The target was a bacterial single-stranded DNA-binding protein, or possibly one domain of it. Proteins of this family coat exposed single-stranded DNA while it is copied and repaired.

Target sequence: MNIVSITGKLVRNAILNGSGEKRAMKFTVAAPCRFYPKTKKEIVGFTPCVLFNPNDQLQTVMTSDGQGKLVALNGNVMTSSYNNKEGKKVWATEVRVDPRGFQLLSEGTTESNEAIAENIHSQLPP

The site was a patch of β-strands with loops at its edges. The target's V11, I43, V44 and F46 gave it a greasy stretch, its Y36 and Y82 added aromatic rings, and its R12, R34, K38, K41 and K85 brought positive charge. A binder therefore had two kinds of surface to satisfy, one oily and one basic.

The binder was a small protein of three helices. Helix 1 ran past the target's Y36, T39, K41 and I43. Helix 2 sat near the target's V11, R12 and V44, and helix 3 crossed V11 and the strand from I43 to F46.

Starting binder: GPMSDEELVDAMEKNGEDAMIQAILKYMDENKLGDEYLNAAWQAVINLMEDEGLSFEEALEKLKKQ

Backbone model:
């Protein structure tokens, strides 16, 4: 079984690789990762995600005004390799997002990052 | 000296999580580091704050000198 579910926030606008029917929209989600038992607080970690061939409206929003948006997604862990600048093979792990399970839960606004952070923080356990 | 867990969490809340993330991303962009370095940079700053009792700004500045 290879299933991931994440609710979190885009750390910056998504980037788009490719064109036409071979597009990959890549983004990074901040979500709770490390728990501090004494304080019952959490520190975020960062998950690289890819959504293949997004619809045009989603693509536009995520790539031009995606920073700070709250997302909920389902997907699977995908391991791939690439050659780095030194020509060495490097393995990378990403979440391949299921488009049927992707939800944009908040829109990017002209509001500050503090307002967005406050909303996300209020949804996390104390 | 080192921070306790409570002191670290308080410092992070006072700075604002989103503001700290954006400051680290700005540092990464200035040094042409891709997003694959975000977890490492984030943890390095937190470790400096926790282990050396540095403010976020001090920890980030120390990271920049490396």
């Amino acid at each position: 079984m290879n299933i991931v579910s994440i609710t979190g926030k885009l750390v910056r606008n998504a980037i788009l690789n490719g064109s036409g029917e071979k597009r990959a929209m890549k983004f990074t989600v901040a979500a709770p990762c490390r728990f501090y038992p004494k304080t019952k607080k959490e520190i975020v970690g960062f998950t690289p995600c890819v959504l293949f061939n997004p619809n045009d409206q989603l693509q536009t929003v995520m790539t031009s005004d995606g920073q700070g948006k709250l997302v909920a997604l389902n997907g699977n862990v995908m391991t791939s390799s690439y050659n780095n600048k030194e020509g060495k093979k490097v393995w990378a792990t990403e979440v391949r997002v299921d488009p049927r399970g992707f939800q944009l839960l908040s829109e990017g606004t002209t509001e500050s990052n503090e307002a967005i952070a406050e909303n996300i923080h209020s949804q996390l356990p104390p | 000296g080192p921070m306790s867990d409570e002191e670290l969490v308080d410092a992070m809340e006072k700075n604002g999580e989103d503001a700290m993330i954006q400051a680290i991303l700005k540092y990464m962009d200035e040094n042409k580091l891709g997003d694959e370095y975000l977890n490492a940079a984030w943890q390095a700053v937190i470790n400096l704050m926790e282990d050396e009792g540095l403010s976020f700004e001090e920890a980030l500045e120390k990271l920049k000198k490396q």

In each round, one or two edits were made to the best design so far, called the reference. An edit that improved on the reference was kept; otherwise the reference stood. The structures and the outcomes alike are computed predictions, and no experiment has tested any of them.

## Round 1: E17R and D29N

Tried E17R with D29N; binding to the target dropped, per the model. The reference remained the starting design.

Both positions are on helix 2. In the reference, E17 lay against the target's V44, and D29 formed a salt bridge with the target's R12. The edited binder had no dependable predicted placement, so its new contacts cannot be described. One likely factor is charge: asparagine is neutral and cannot pair with R12 as aspartate does. Because the edits came together, the drop cannot be pinned on either.

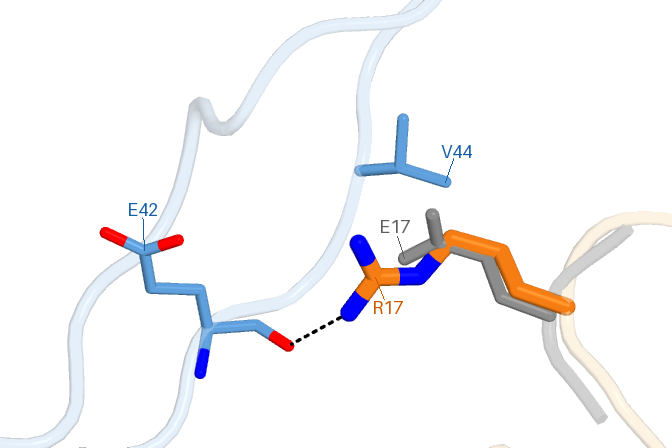
E17R, with the old side chain in gray, the new one in orange and the target's E42 and V44 in blue. These views use one predicted model apiece and draw its polar contacts as dashes; the text follows the consensus of the predictions, so the two can differ.

## Round 2: D5E and Q43M

The likely effect of D5E with Q43M was that predicted binding got stronger. Both edits were carried into the reference.

D5, on helix 1, had rested against the target's Y36. As glutamate, it touched Y36, K38 and T39, and its side chain hydrogen-bonded to the backbone of K38 and T39 and to the side chain of T39. On helix 3, Q43 had only grazed the target's R34, and M43 made light contact with R34 and V44. Some helix 2 contacts disappeared: I21 and Q22 lost their hold on the target's V11, and L25 lost R12. Glutamate keeps the acid but is longer than aspartate, which probably helped it reach more partners. How much M43 added is unknown.

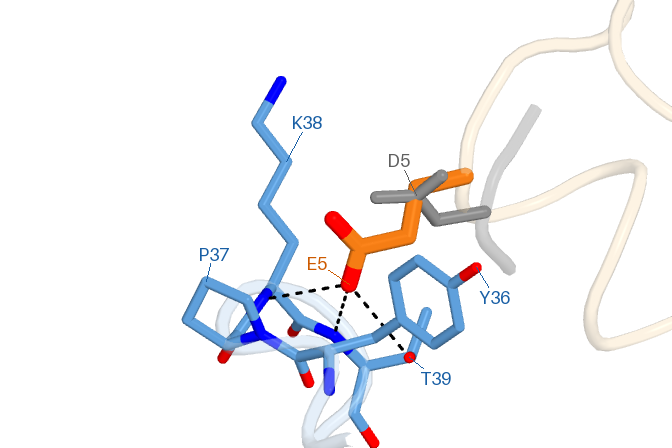
D5E beside the target's Y36, P37, K38 and T39.

## Round 3: W42L and E50Y

Binder with W42L and E50Y — a far weaker predicted hit than the reference. Neither edit was kept.

Both residues are on helix 3. W42 lay across the target's I43, V44 and F46, and its side chain hydrogen-bonded to the backbone of V44. E50 came only lightly near the target's Y36. The edited binder could not be placed reliably, so only the old contacts are informative. Leucine is smaller than tryptophan and cannot hydrogen-bond through its side chain, which may explain part of the loss. The share due to E50Y stayed open.

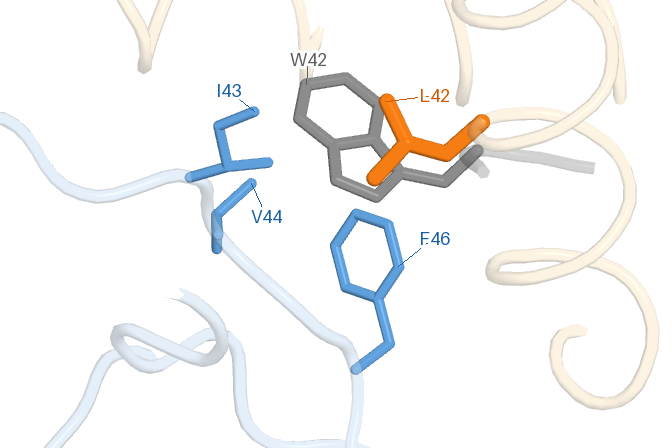
W42L beside the target's I43, V44 and F46.

## Round 4: L25V and L38F

Tried L25V with L38F; binding to the target dropped sharply, per the model. The reference was unchanged.

L25, on helix 2, had lain against the target's V11; the shorter V25 only skimmed V11 and R12. L38, on helix 3, had covered V11 and F46, while F38 touched those two plus R12 and T28. Elsewhere, V9 gained Y36, I21 gained V44 and D35 gained a hydrogen bond to T28, but E5 lost its bond to the side chain of T39 and W42 lost I43. So F38 made more contacts in a design predicted to bind much less well. The contacts don't account for so large a fall, though a bulky ring may have fitted poorly here.

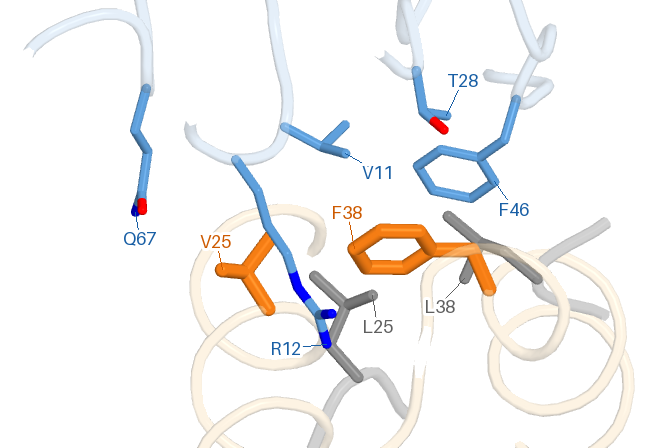
L38F and L25V beside the target's V11, R12, T28, F46 and Q67.

## Round 5: L38Q

The likely effect of L38Q was that predicted binding got weaker. The reference kept its leucine.

This edit was made alone, so the result belongs to position 38. L38 had touched the target's V11 and F46. Q38 stayed against F46 and gained a hydrogen bond to T28, but lost V11. Nearby, L25 picked up contact with the target's R12, while D35 lost its salt bridge to that same arginine. The probable reason is polarity: glutamine is a poor match for an oily spot, and one new hydrogen bond did not make up for it.

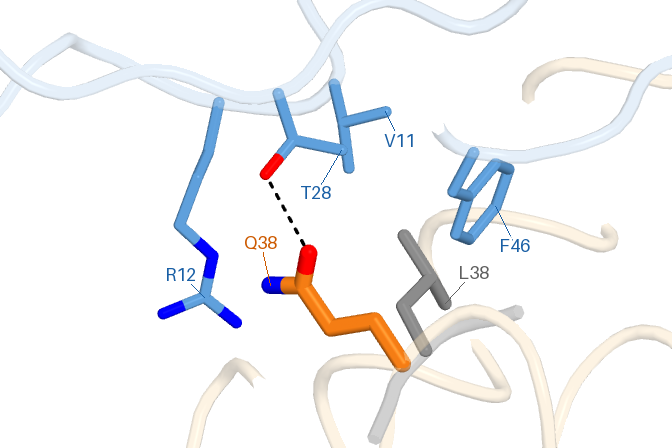
L38Q beside the target's V11, R12, T28 and F46.

## Round 6: W42L and I46W

Binder with W42L and I46W — a far weaker predicted hit than the reference. Neither edit went forward.

W42L returned with a different partner. The reference's W42 still covered the target's I43, V44 and F46 and still bonded to the backbone of V44. I46, one turn further along helix 3, only brushed I43. Again the edited binder had no trustworthy placement. If the loss came from position 42, a new tryptophan at 46 evidently did not replace the old one, perhaps because the large ring was now in the wrong place. The pairing leaves that as a suspicion.

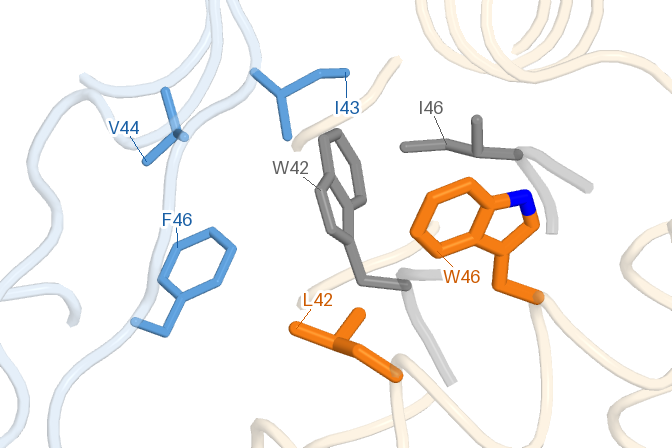
W42L and I46W beside the target's I43, V44 and F46.

## Round 7: D29K and I46M

Tried D29K with I46M; binding to the target dropped sharply, per the model. The reference stood.

D29, on helix 2, paired its negative charge with the target's R12. I46, on helix 3, made only slight contact with I43. No reliable placement came out for the edited binder. Lysine at 29 would bring a positive charge toward a positive arginine, so repulsion is a reasonable inference. I46M was a mild change by comparison, though its effect was not tested separately.

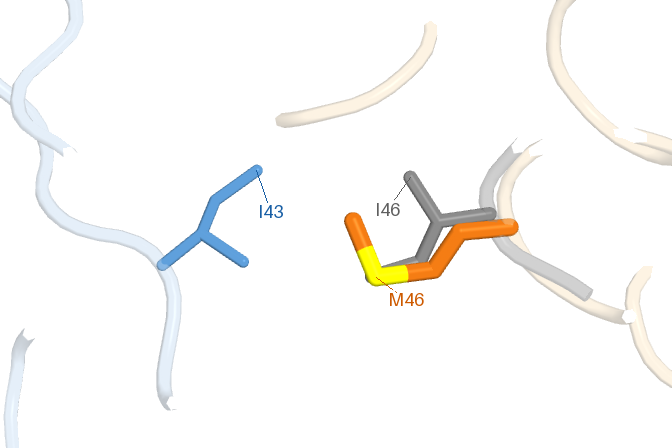
I46M beside the target's I43.

## Round 8: L38Y and W42Y

The likely effect of L38Y with W42Y was that predicted binding got much weaker. Both original residues stayed in the reference.

This time the edited interface could be read. On helix 3, Y38 kept the target's F46 but lost V11. Y42 held only a faint contact with V44, giving up I43, F46 and the hydrogen bond to the backbone of V44. Tyrosine is aromatic but smaller than tryptophan, and its ring apparently could not cover the same surface. The two changes cannot be weighed separately.

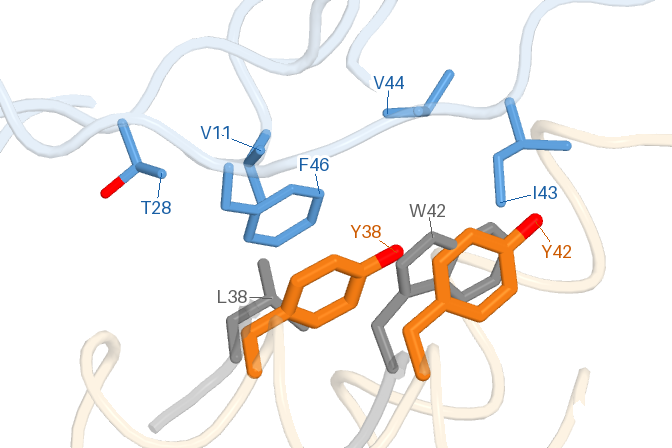
W42Y and L38Y beside the target's V11, T28, I43, V44 and F46.

## Round 9: N47D

Binder with N47D — a stronger predicted hit than the reference. The edit was carried forward.

N47, on helix 3, had no lasting contact with the target. D47 formed a salt bridge with the target's R34. The two side chains are nearly the same size, so the added negative charge is the likely cause. As the only edit in the round, N47D can take the credit.

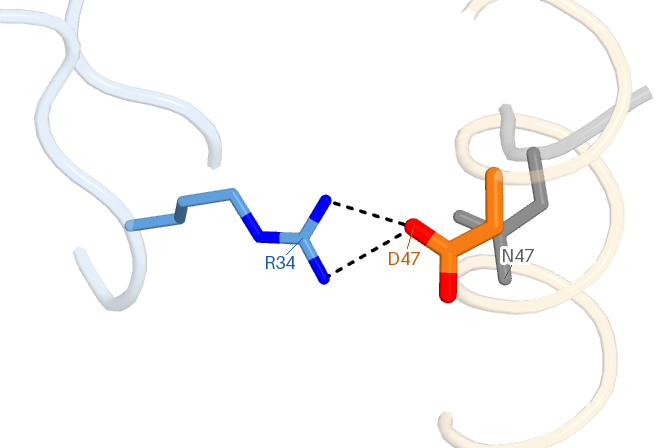
N47D beside the target's R34.

## Round 10: M12F and N39A

Tried M12F with N39A; binding to the target dropped, per the model. The reference kept M12 and N39.

On helix 1, M12 had lain against the target's I43, and F12 did the same. On helix 3, N39 had touched F46 and used its side chain to hydrogen-bond to that residue's backbone. A39 still touched F46 but lost the bond, since alanine has no polar group to make one. M43 also lost its contact with the target's C33. The missing hydrogen bond is a plausible reason for the drop, but M12F was not tested on its own.

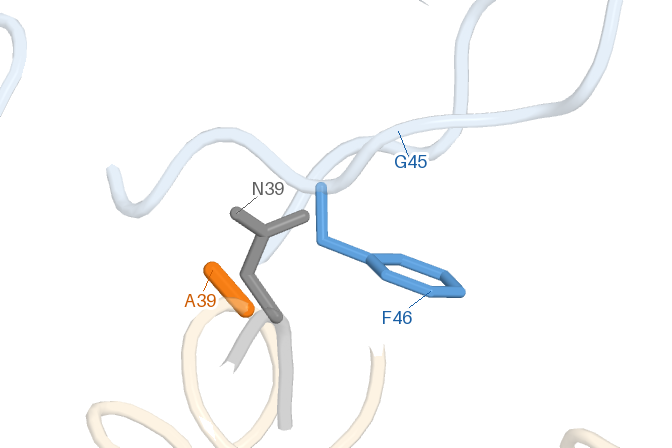
N39A beside the target's G45 and F46.

## Round 11: V9F and E36Q

The likely effect of V9F with E36Q was that predicted binding got stronger. Both edits joined the reference.

V9, on helix 1, had touched the target's T39 and K41. F9 gave up T39 but reached Y36, K41, E42 and I43. E36, on helix 3, had only grazed the target's Y82; Q36 hydrogen-bonded to Y82 and lay against both Y82 and A92. The larger aromatic side chain at 9 probably covered more of the surface, and Q36 opened a second area of contact. Which edit mattered more cannot be told.

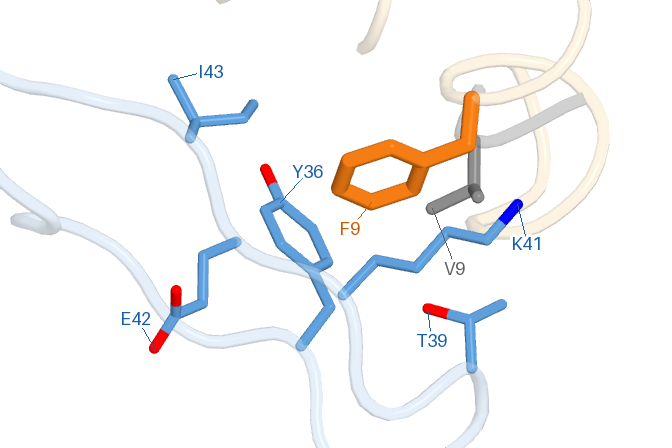
V9F beside the target's Y36, T39, K41, E42 and I43.

## Round 12: L25A

Binder with L25A — a weaker predicted hit than the reference. Leucine stayed at 25.

L25, on helix 2, now rested against the target's R12, and A25 hardly reached it. Two polar contacts appeared elsewhere: E6 formed a salt bridge with the target's K38, and D35 a hydrogen bond with T28. They did not offset the loss. Alanine is much smaller than leucine, so lost coverage is the simplest explanation.

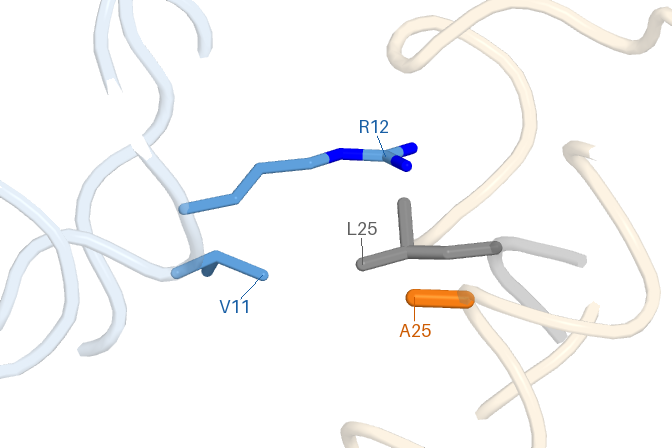
L25A beside the target's V11 and R12.

## Round 13: M3L and N15E

Tried M3L with N15E; binding to the target held steady, per the model. The reference was left as it was.

M3 sits in the loop before helix 1, and N15 is on helix 1. Neither had a lasting contact with the target before or after the edits. With no partner nearby, the new side chains probably had little to act on.

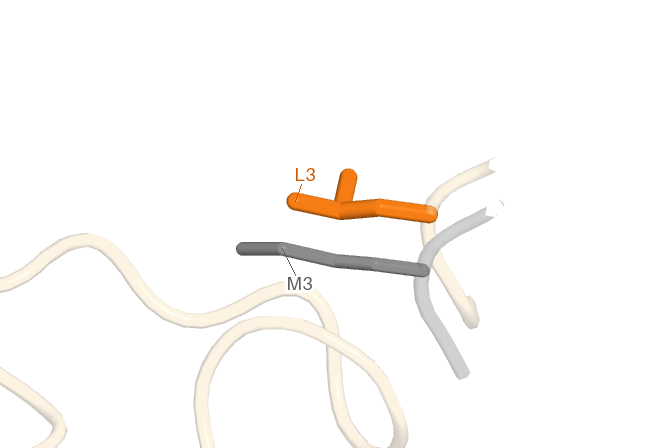
M3L, with no target residue close enough to be drawn.

## Round 14: M28I and K32N

The likely effect of M28I with K32N was that predicted binding got neither stronger nor weaker. The reference did not change.

M28, on helix 2, and K32, in the loop leading to helix 3, had no steady contact with the target. I28 lightly touched the target's R12, and N32 lightly touched K85. Such slight contacts probably contributed little.

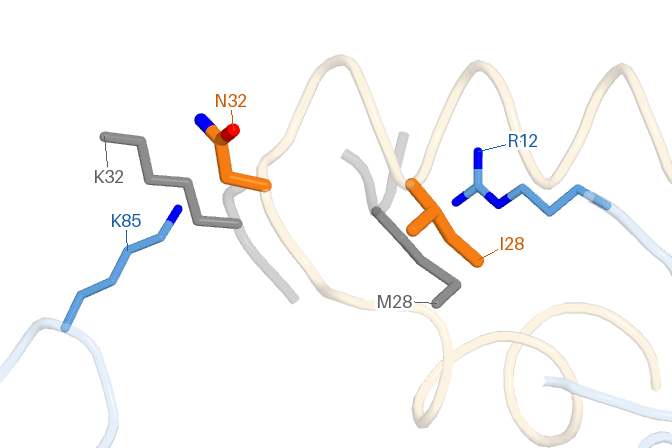
K32N and M28I beside the target's R12 and K85.

## Round 15: K32N

Binder with K32N — a predicted hit comparable to the reference. Lysine stayed at 32.

Made alone, this edit isolated the loop position. Neither K32 nor N32 had a steady contact with the target, and the light touch on K85 did not reappear. Losing a positive charge here seems to have mattered little, probably because no target residue was close enough to respond.

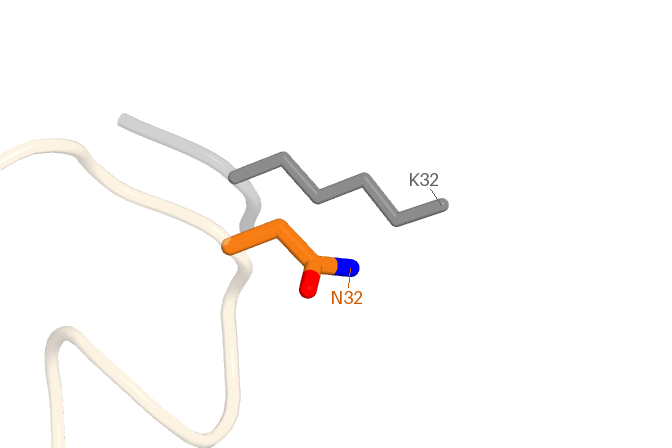
K32N, with no target residue close enough to be drawn.

## Round 16: N15E and K32N

Tried N15E with K32N; binding to the target held steady, per the model. Neither edit was adopted.

On helix 1, E15 found no more of the target than N15 had. In the loop, N32 again came lightly against the target's K85, with no visible benefit. Distance from the target is once more the likely reason.

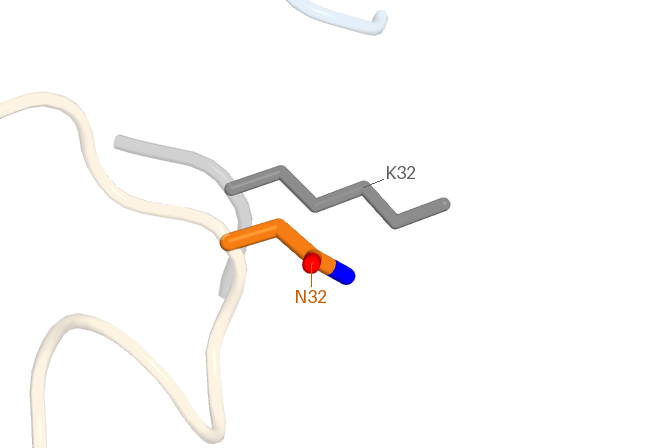
K32N, with no target residue close enough to be drawn.

## Round 17: K32N and Y37E

The likely effect of K32N with Y37E was that predicted binding got weaker. The reference stood.

K32N had been neutral alone, so suspicion falls on Y37E, on helix 3, or on the combination. Yet neither position touched the target before or after, and D35 even gained a hydrogen bond to T28. The contacts do not explain the drop. Swapping an aromatic ring for a charge may have disturbed the binder itself, but that is a guess.

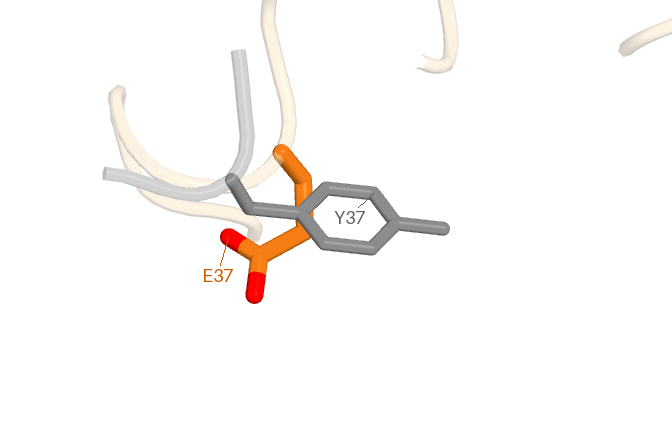
Y37E, with no target residue close enough to be drawn.

## The best design

The best design was the reference set in round 11: the starting binder with D5E, V9F, E36Q, Q43M and N47D. Its binding was predicted to be far stronger than that of the starting design.

Final binder: GPMSEEELFDAMEKNGEDAMIQAILKYMDENKLGDQYLNAAWMAVIDLMEDEGLSFEEALEKLKKQ

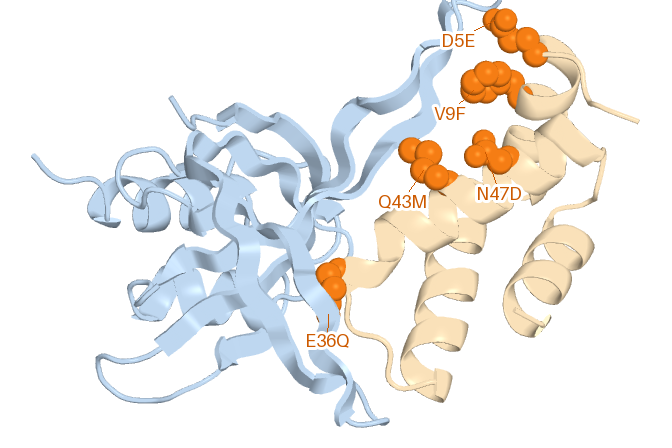
The whole final complex, with the target in pale blue, the binder in pale orange and the side chains that differ from the start as orange spheres.

## What this target wants from a binder

The predictions favor a greasy center on helix 3. W42 covered the target's I43, V44 and F46, and every design that replaced it was predicted to be far weaker, though always with a second edit present. Position 38 favors leucine: glutamine alone was worse, and phenylalanine and tyrosine fared badly in pairs. Leucine also looks best at 25, where alanine alone cost predicted binding and valine did poorly in company.

Around that center, the predictions favor acids facing the target's basic residues. D47 opposite R34 has the clearest support, because it was tested alone. D29 opposite R12 is probably worth keeping, since neutral and positive replacements both appeared in weaker designs, each alongside another edit. E5 suits the edge at K38 and T39, although it arrived with M43.

F9 near Y36 and I43, and Q36 at Y82, look useful as a pair. N39 probably helps by bonding to the backbone of F46, but its replacement was tested only alongside M12F.

The things to avoid are shrinking or polarizing the greasy center, placing positive charge near R12, and assuming that a longer list of contacts means a better predicted binder, as F38 showed. K32 tolerated change, and M3, N15 and M28 appeared to as well, so edits there promise little. Y37 is a caution: a residue that doesn't touch the target may still matter.